# Design review: an antibody Fv against bacterial mannose-6-phosphate isomerase

The starting design was an Fv seated across strands and loops of bacterial mannose-6-phosphate isomerase.

Target sequence: MSEKTPLEAGYGAGIIEDVRPWGKFRRFPHGDAGSIKIITVEPGGRLSLQFHDGRAEFWVVLDAGLEITVGDRVWLAAPNEEVVIPRRVPHRLRNVGRAAARILEIWIGRSAESDIVRLSDDYGRK

Starting Fv: VH: EVQLVQSGAEVKKPGASVKVSCKASGYTFDDYAIHWVRQAPGQGLEWIGGIFPEIGKPFYRRKFQGRVTMTADTSTSTVYMELSSLRSEDTAVYYCARIDRKYRGGFGYWGQGTLVTVSS VL: DVQVTQSPSSLSASVGDRVTITCRSSQSVSIRYNLSTLSWYLHKPGKAPQLLIYEISNRASGVPDRFSGSGSGTDFTLTISSLQPEDFATYYCQQKDWEPSTFGQGTKVEIK

Computed backbone of the complex, before any changes:
Amino acid sequence: MSEKTPLEAGYGAGIIEDVRPWGKFRRFPHGDAGSIKIITVEPGGRLSLQFHDGRAEFWVVLDAGLEITVGDRVWLAAPNEEVVIPRRVPHRLRNVGRAAARILEIWIGRSAESDIVRLSDDYGRK
Amino acid sequence: EVQLVQSGAEVKKPGASVKVSCKASGYTFDDYAIHWVRQAPGQGLEWIGGIFPEIGKPFYRRKFQGRVTMTADTSTSTVYMELSSLRSEDTAVYYCARIDRKYRGGFGYWGQGTLVTVSS
Amino acid sequence: DVQVTQSPSSLSASVGDRVTITCRSSQSVSIRYNLSTLSWYLHKPGKAPQLLIYEISNRASGVPDRFSGSGSGTDFTLTISSLQPEDFATYYCQQKDWEPSTFGQGTKVEIK
């Protein structure tokens, strides 16, 4: 079973939104991030179900059309939705829309690619 | 139509094992975990555990760790729950369940239940 | 492990009564960031459990609007605004985190 820790449960509380006369910015916690990616999923694309021992992840949904799996929860995510991916919890993205869709992924904690447990791969036969 | 169809009732002696099946249809089997929930006579619902069929990874409530084994057969879209070292307290109706994507983690789909009776 | 306690354990009520069932969790429910959720189920003998309320306050499809859910933090309520004869059953709340789910012990509603 995945383990809840202060890091995973509290990452969102560290996000700062600062309002200025010209607009605002959102600042995500720094110093914990080992990698920041924008993942683009083509229509019909489905990433492998995977989990990581050494890191959690924080996702910001950029476009409509993404089905998100975190553990046994599966849902259609809205743009601007924010999601915590705890360590050791299986997760996946699938694009069920008609256009390419993106998500911002921030790694929390250890960020080596060697931490990926990849058990299925819809594209592994290429 | 999502359907979860379970195997029939079982009668077992203390110390034996039971293996209950849950055949899924109406969706892509690998897309969702299947959970197991039981209700003993006069008791409430009790979550036992579940399995992610795509990766074959089970997860169990600590109480059942060491006595329960869950497996998935992708070729038949069937999940199995085996409970060993049965005791009279394991007499219950056992349900498989799946979340409904519309309900954000709520179990929207249930099997019909399998009565397991443990008696001498 | 999360502990989920319902109150009352049982109650008797007449058709037309307003019924309130409470659920208290040892850990706060936080739906933000998909951290956790809370659901309500109805269970009748011989039938599978039926989802009534998901994510604290939303009715599942086909659930009559006499059923409503509310609450935040650790305290949650299921309300049946006008009890009907088909509503006698046992009701369960369920907290689901990233980890295994926990059902409350149940509340039996008897029609009197």

Numbering is sequential along each chain; binder residues are marked VH or VL, and unmarked residues are the target's. VH H35 and VL K96 met D72, while VH D31 and VH E54 faced the basic patch of R46, R92 and R94. CDR-H3 arginines paired with E67 and E81, and VL Y33 lay along the strand carrying V84. All structures and binding outcomes here were computed, not measured.

## VH I55->L + F59->Y + G105->E

In CDR-H2, VH I55 rested against L49 and P90, and VH F59 had no stable contact. VH G105 in CDR-H3 grazed R73. Together, the edits were predicted to strongly disfavor binding. No reliable pose emerged, and no single edit could be blamed.

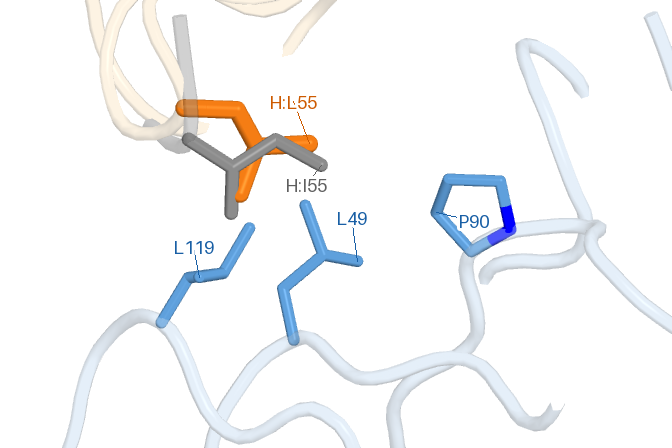
VH I55->L overlaid on the earlier pose near L49, P90 and L119, with the old side chain gray, the new orange and target residues blue. These views use one predicted model apiece and draw its polar contacts as dashes; the text counts only contacts that most of the models share.

## VL T37->A

VL T37, in CDR-L1, only brushed R73. The alanine variant was predicted to bind far worse and could not be placed with confidence. So slight a contact does not explain the loss; threonine may have supported the loop's shape.

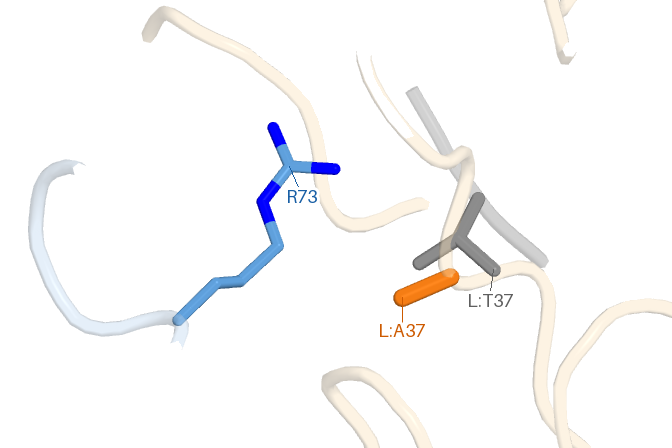
VL T37->A overlaid on the earlier pose beside R73.

## VH F52->N + VL Y33->T + VL N34->Y

VH F52 in CDR-H2 covered G71, D72 and P90. In CDR-L1, VL Y33 touched G12, F58 and E82 through V84, pairing backbones with V84, while VL N34 contacted R73 and W75. The prediction for this combination: a far worse binder. It had no dependable pose. Lost aromatic packing was a plausible cause, but the edits were not separated.

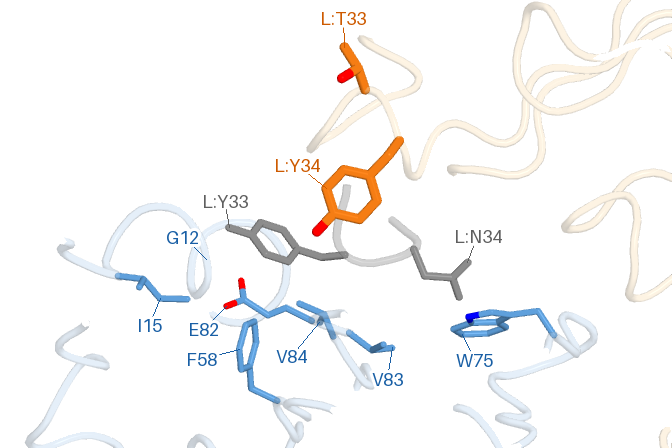
VL Y33->T + N34->Y overlaid on the earlier pose near F58, W75 and E82 through V84.

## VH F59->R

Consider arginine alone at VH F59, the CDR-H2 position without a lasting target contact. It was predicted to hurt binding badly, leaving no trustworthy pose. The contacts offered no explanation, though phenylalanine may have braced neighboring loops.

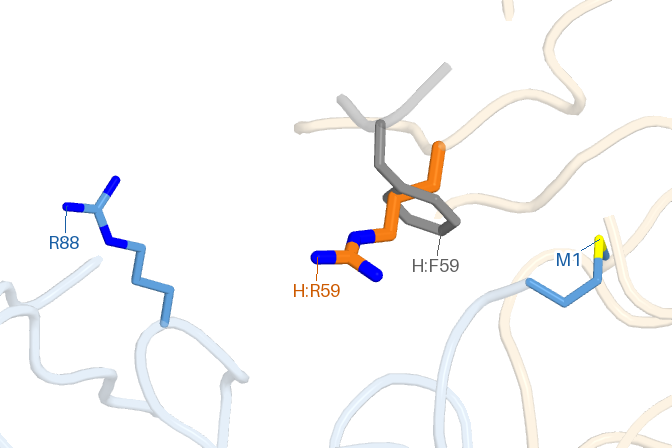
VH F59->R with target M1 and R88.

## VL P100->Y

VL P100, in CDR-L3, had no consistent partner on the target. Against the starting design, the predicted outcome for tyrosine was a gain, and this became the incumbent. The ring packed against M1 and S2 and hydrogen-bonded to the M1 backbone. VL W98 also gained V70, and VL E99 gained D72, suggesting both longer reach and a better-seated loop.

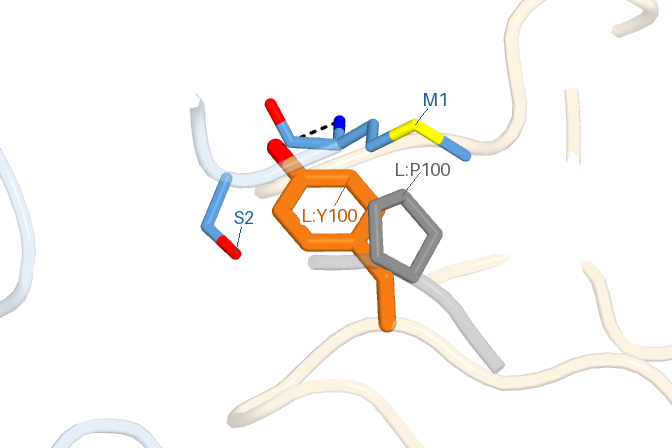
VL P100->Y with target M1 and S2.

## VL I31->L

VL I31, in CDR-L1, made no persistent contact. Bearing leucine there, the binder had essentially unchanged predicted strength, and the incumbent stayed. VL Y100 picked up R125, but leucine itself found no partner, probably making this conservative swap immaterial.

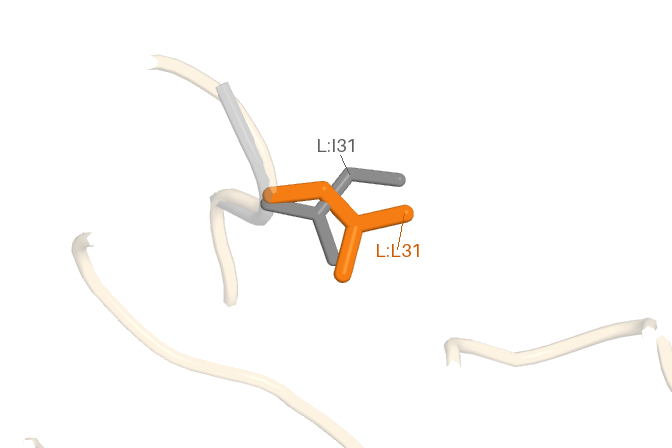
VL I31->L, with the old binder overlaid on the new pose and no target residue close enough to draw.

## VL Y100->T

VL Y100 contacted M1 and S2 in the incumbent. Threonine at this CDR-L3 position was predicted to disfavor binding, so tyrosine stayed. Threonine held no steady contact. VL N34 and VL L35 lost interactions with R73 and VH R101 left W75, although VH R104 gained a backbone hydrogen bond to R73. Like proline, threonine was probably too short to reach the target.

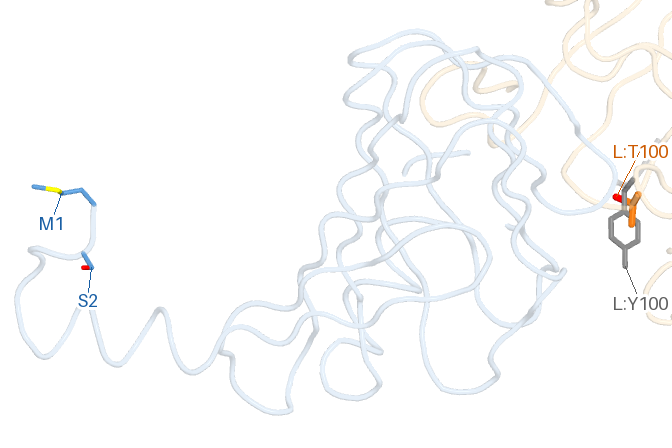
VL Y100->T with target M1 and S2.

## VL D97->E

VL D97, in CDR-L3, lightly touched K4 and R73. The glutamate variant was expected to bind about as well and was not kept. It merely skimmed R73, so lengthening the acid apparently added nothing.

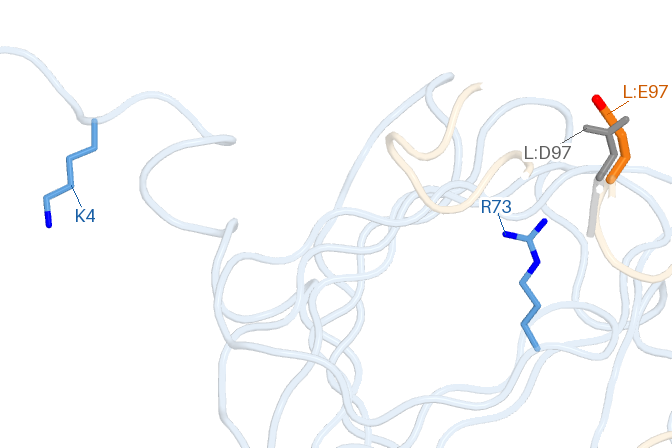
VL D97->E with target K4 and R73.

## VH H35->Y

VH H35, in CDR-H1, sat against D72 and hydrogen-bonded to it. Tyrosine here: a far worse predicted binder. No convincing pose remained. The larger ring probably could not fit where histidine met the carboxylate.

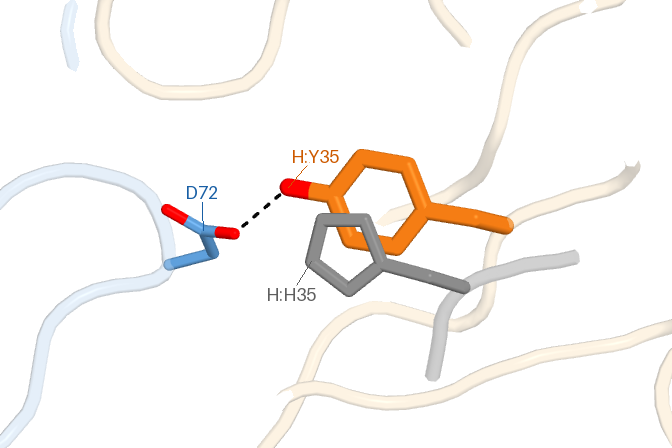
VH H35->Y with target D72.

## VH I99->T

Now take threonine at VH I99, which leaned on V74 from CDR-H3. It helped predicted binding and joined the incumbent. Threonine packed against D72 and hydrogen-bonded to its backbone. Satisfying that polar group apparently outweighed losing the V74 contact, VH F52's packing on D72 and VL L35's backbone bond to R73.

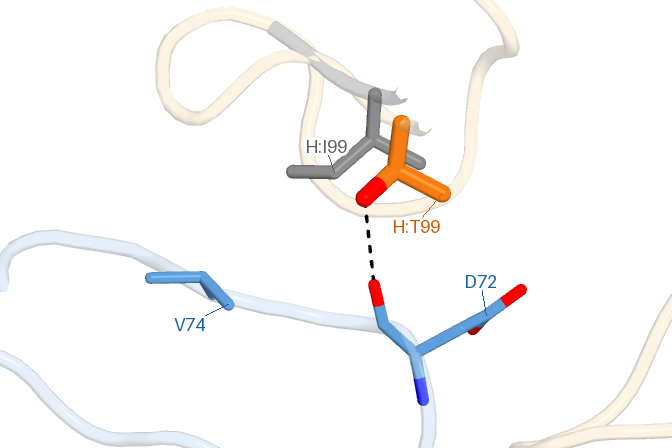
VH I99->T with target D72 and V74.

## VH E54->R + VL L35->Y + VL D97->Y

VH E54 in CDR-H2 formed salt bridges with R46 and R92 and bonded to the L49 backbone. VL L35 in CDR-L1 touched V84, and VL D97 now had a backbone hydrogen bond to R73. Relative to the incumbent, the computed outcome was a large loss.

The pose shifted. VH R54 retained only packing on L49, VL Y35 met R73, and VL Y97 met Y123. VL Y33 gained a hydrogen bond to E82 but lost its backbone pairing with V84. Placing arginine against a basic patch was a likely cost, though it was never tested alone.

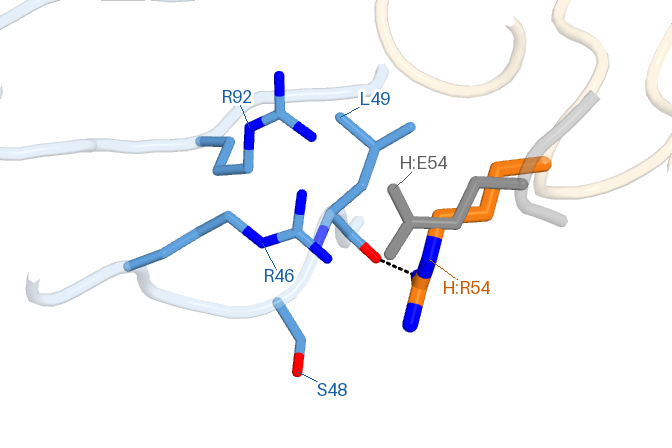
VH E54->R with target R46, S48, L49 and R92.

## VH D31->Y + VL S28->N + VL W98->Y

VH D31 in CDR-H1 formed salt bridges with R46, R92 and R94, and VL S28 in CDR-L1 contacted R125. VL W98 in CDR-L3 touched K4, V70, P86 and V89 and paired backbones with D72. Bearing these edits, the binder was predicted to bind more strongly, and all three were carried forward.

VH Y31 lay against the same arginines, keeping the backbone bond to R92; aromatic rings can pair well with guanidinium groups. VL Y98 retained V70, P86 and V89 and hydrogen-bonded to the V84 backbone, while VL N28 had no stable partner. Either tyrosine could have contributed, but the credit could not be divided.

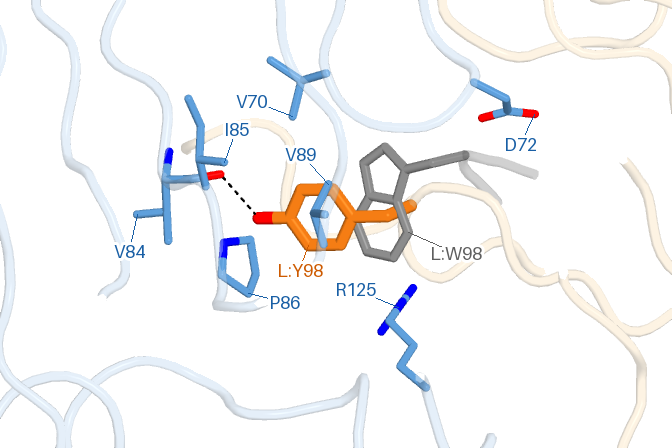
VL W98->Y with target residues including V70, V84, P86 and V89.

## VH D30->E + VL N34->Y + VL S101->D

VH D30 in CDR-H1 grazed R92, and VL S101 in CDR-L3 grazed Y123. VL N34 hydrogen-bonded to R73 and packed against it and W75. These edits were predicted to disfavor binding heavily.

In a shifted pose, VH E30 still only brushed R92, VL Y34 spread onto E81 and V83, and VL D101 approached D72. Repulsion between those acids, or the bulkier ring, may have displaced the binder.

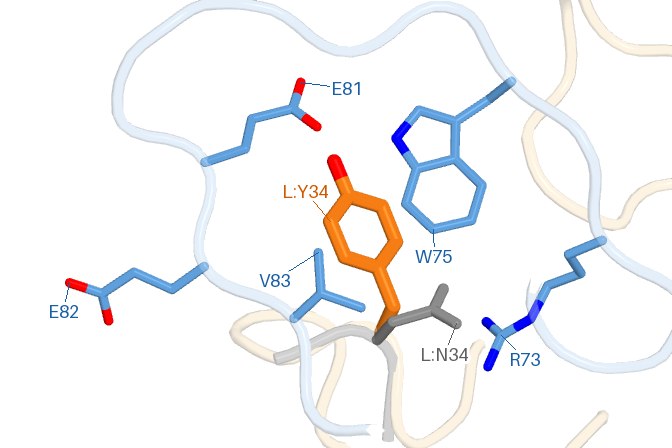
VL N34->Y near R73, W75 and E81 through V83, with the old binder overlaid on the new pose.

## VL S101->R

VL S101 had only its glancing contact with Y123. The arginine variant was modelled as binding far worse. It formed a salt bridge with D72, but the pose moved, VH T99 lost its packing on D72, and VH R101 left W75. Both charges had now appeared here in losing designs, suggesting that a small neutral residue best preserved the arrangement around D72.

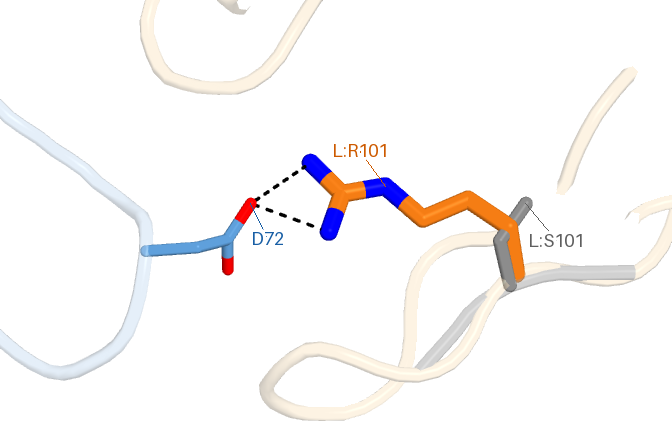
VL S101->R near D72, with the old binder overlaid on the new pose.

## VL N34->D + Y98->I + Y100->I

VL N34 held R73 and W75, VL Y98 covered V70, P86 and V89 while bonding to V84, and VL Y100 by now rested on Y123 and R125. The prediction for this set: a much worse binder.

VL D34 gained a salt bridge with R73. However, VL I98 lost V70 and the V84 bond, VL I100 found no steady partner, and VL Y33 lost its backbone pairing. Removing VL Y100 probably contributed, given the earlier threonine result.

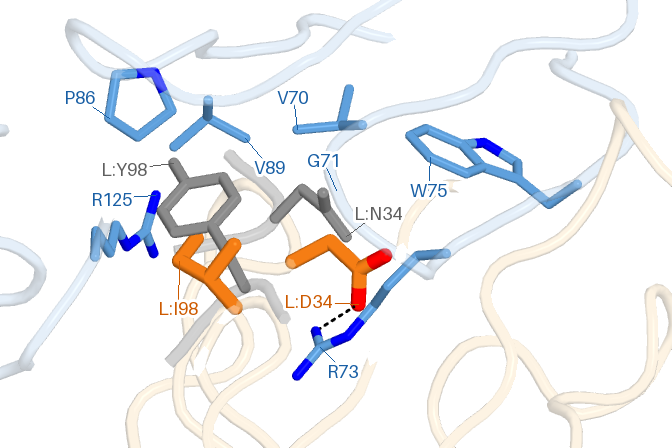
VL N34->D + Y98->I with target residues including V70, R73, W75, P86 and V89.

## The resulting design and what the target wants

The best design carried VH D31->Y + I99->T and VL S28->N + W98->Y + P100->Y. It was predicted to bind far better than the start, with a confidently modelled interface.

Final Fv: VH: EVQLVQSGAEVKKPGASVKVSCKASGYTFDYYAIHWVRQAPGQGLEWIGGIFPEIGKPFYRRKFQGRVTMTADTSTSTVYMELSSLRSEDTAVYYCARTDRKYRGGFGYWGQGTLVTVSS VL: DVQVTQSPSSLSASVGDRVTITCRSSQNVSIRYNLSTLSWYLHKPGKAPQLLIYEISNRASGVPDRFSGSGSGTDFTLTISSLQPEDFATYYCQQKDYEYSTFGQGTKVEIK

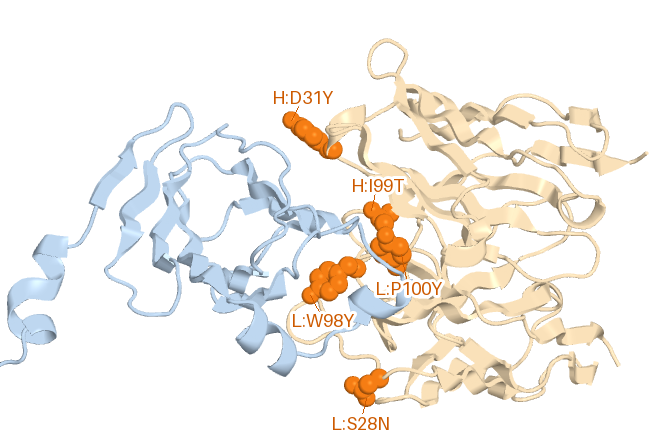
The final complex, with the target pale blue, the binder pale orange and side chains that differ from the start as orange spheres.

The predictions favored compact hydrogen-bonding residues around D72, namely VH H35 and VH T99, alongside the salt bridge from VL K96. They also favored the long aromatic reach of VL Y100, although its partners varied between models.

Less directly, combined edits supported an acid at VH 54 and tyrosine at VH 31 against the basic patch, with aromatics at VH 52, VL 33 and VL 98 for packing. VH R101 and VH R104 paired with E67 and E81 but were never varied.

The predictions argued against bulk at VH 35, charge at VL 101 and, tentatively, a positive charge at VH 54. VL T37 and VH F59 appeared worth preserving despite scant target contact, and a new salt bridge was no benefit when it came with a disturbed pose.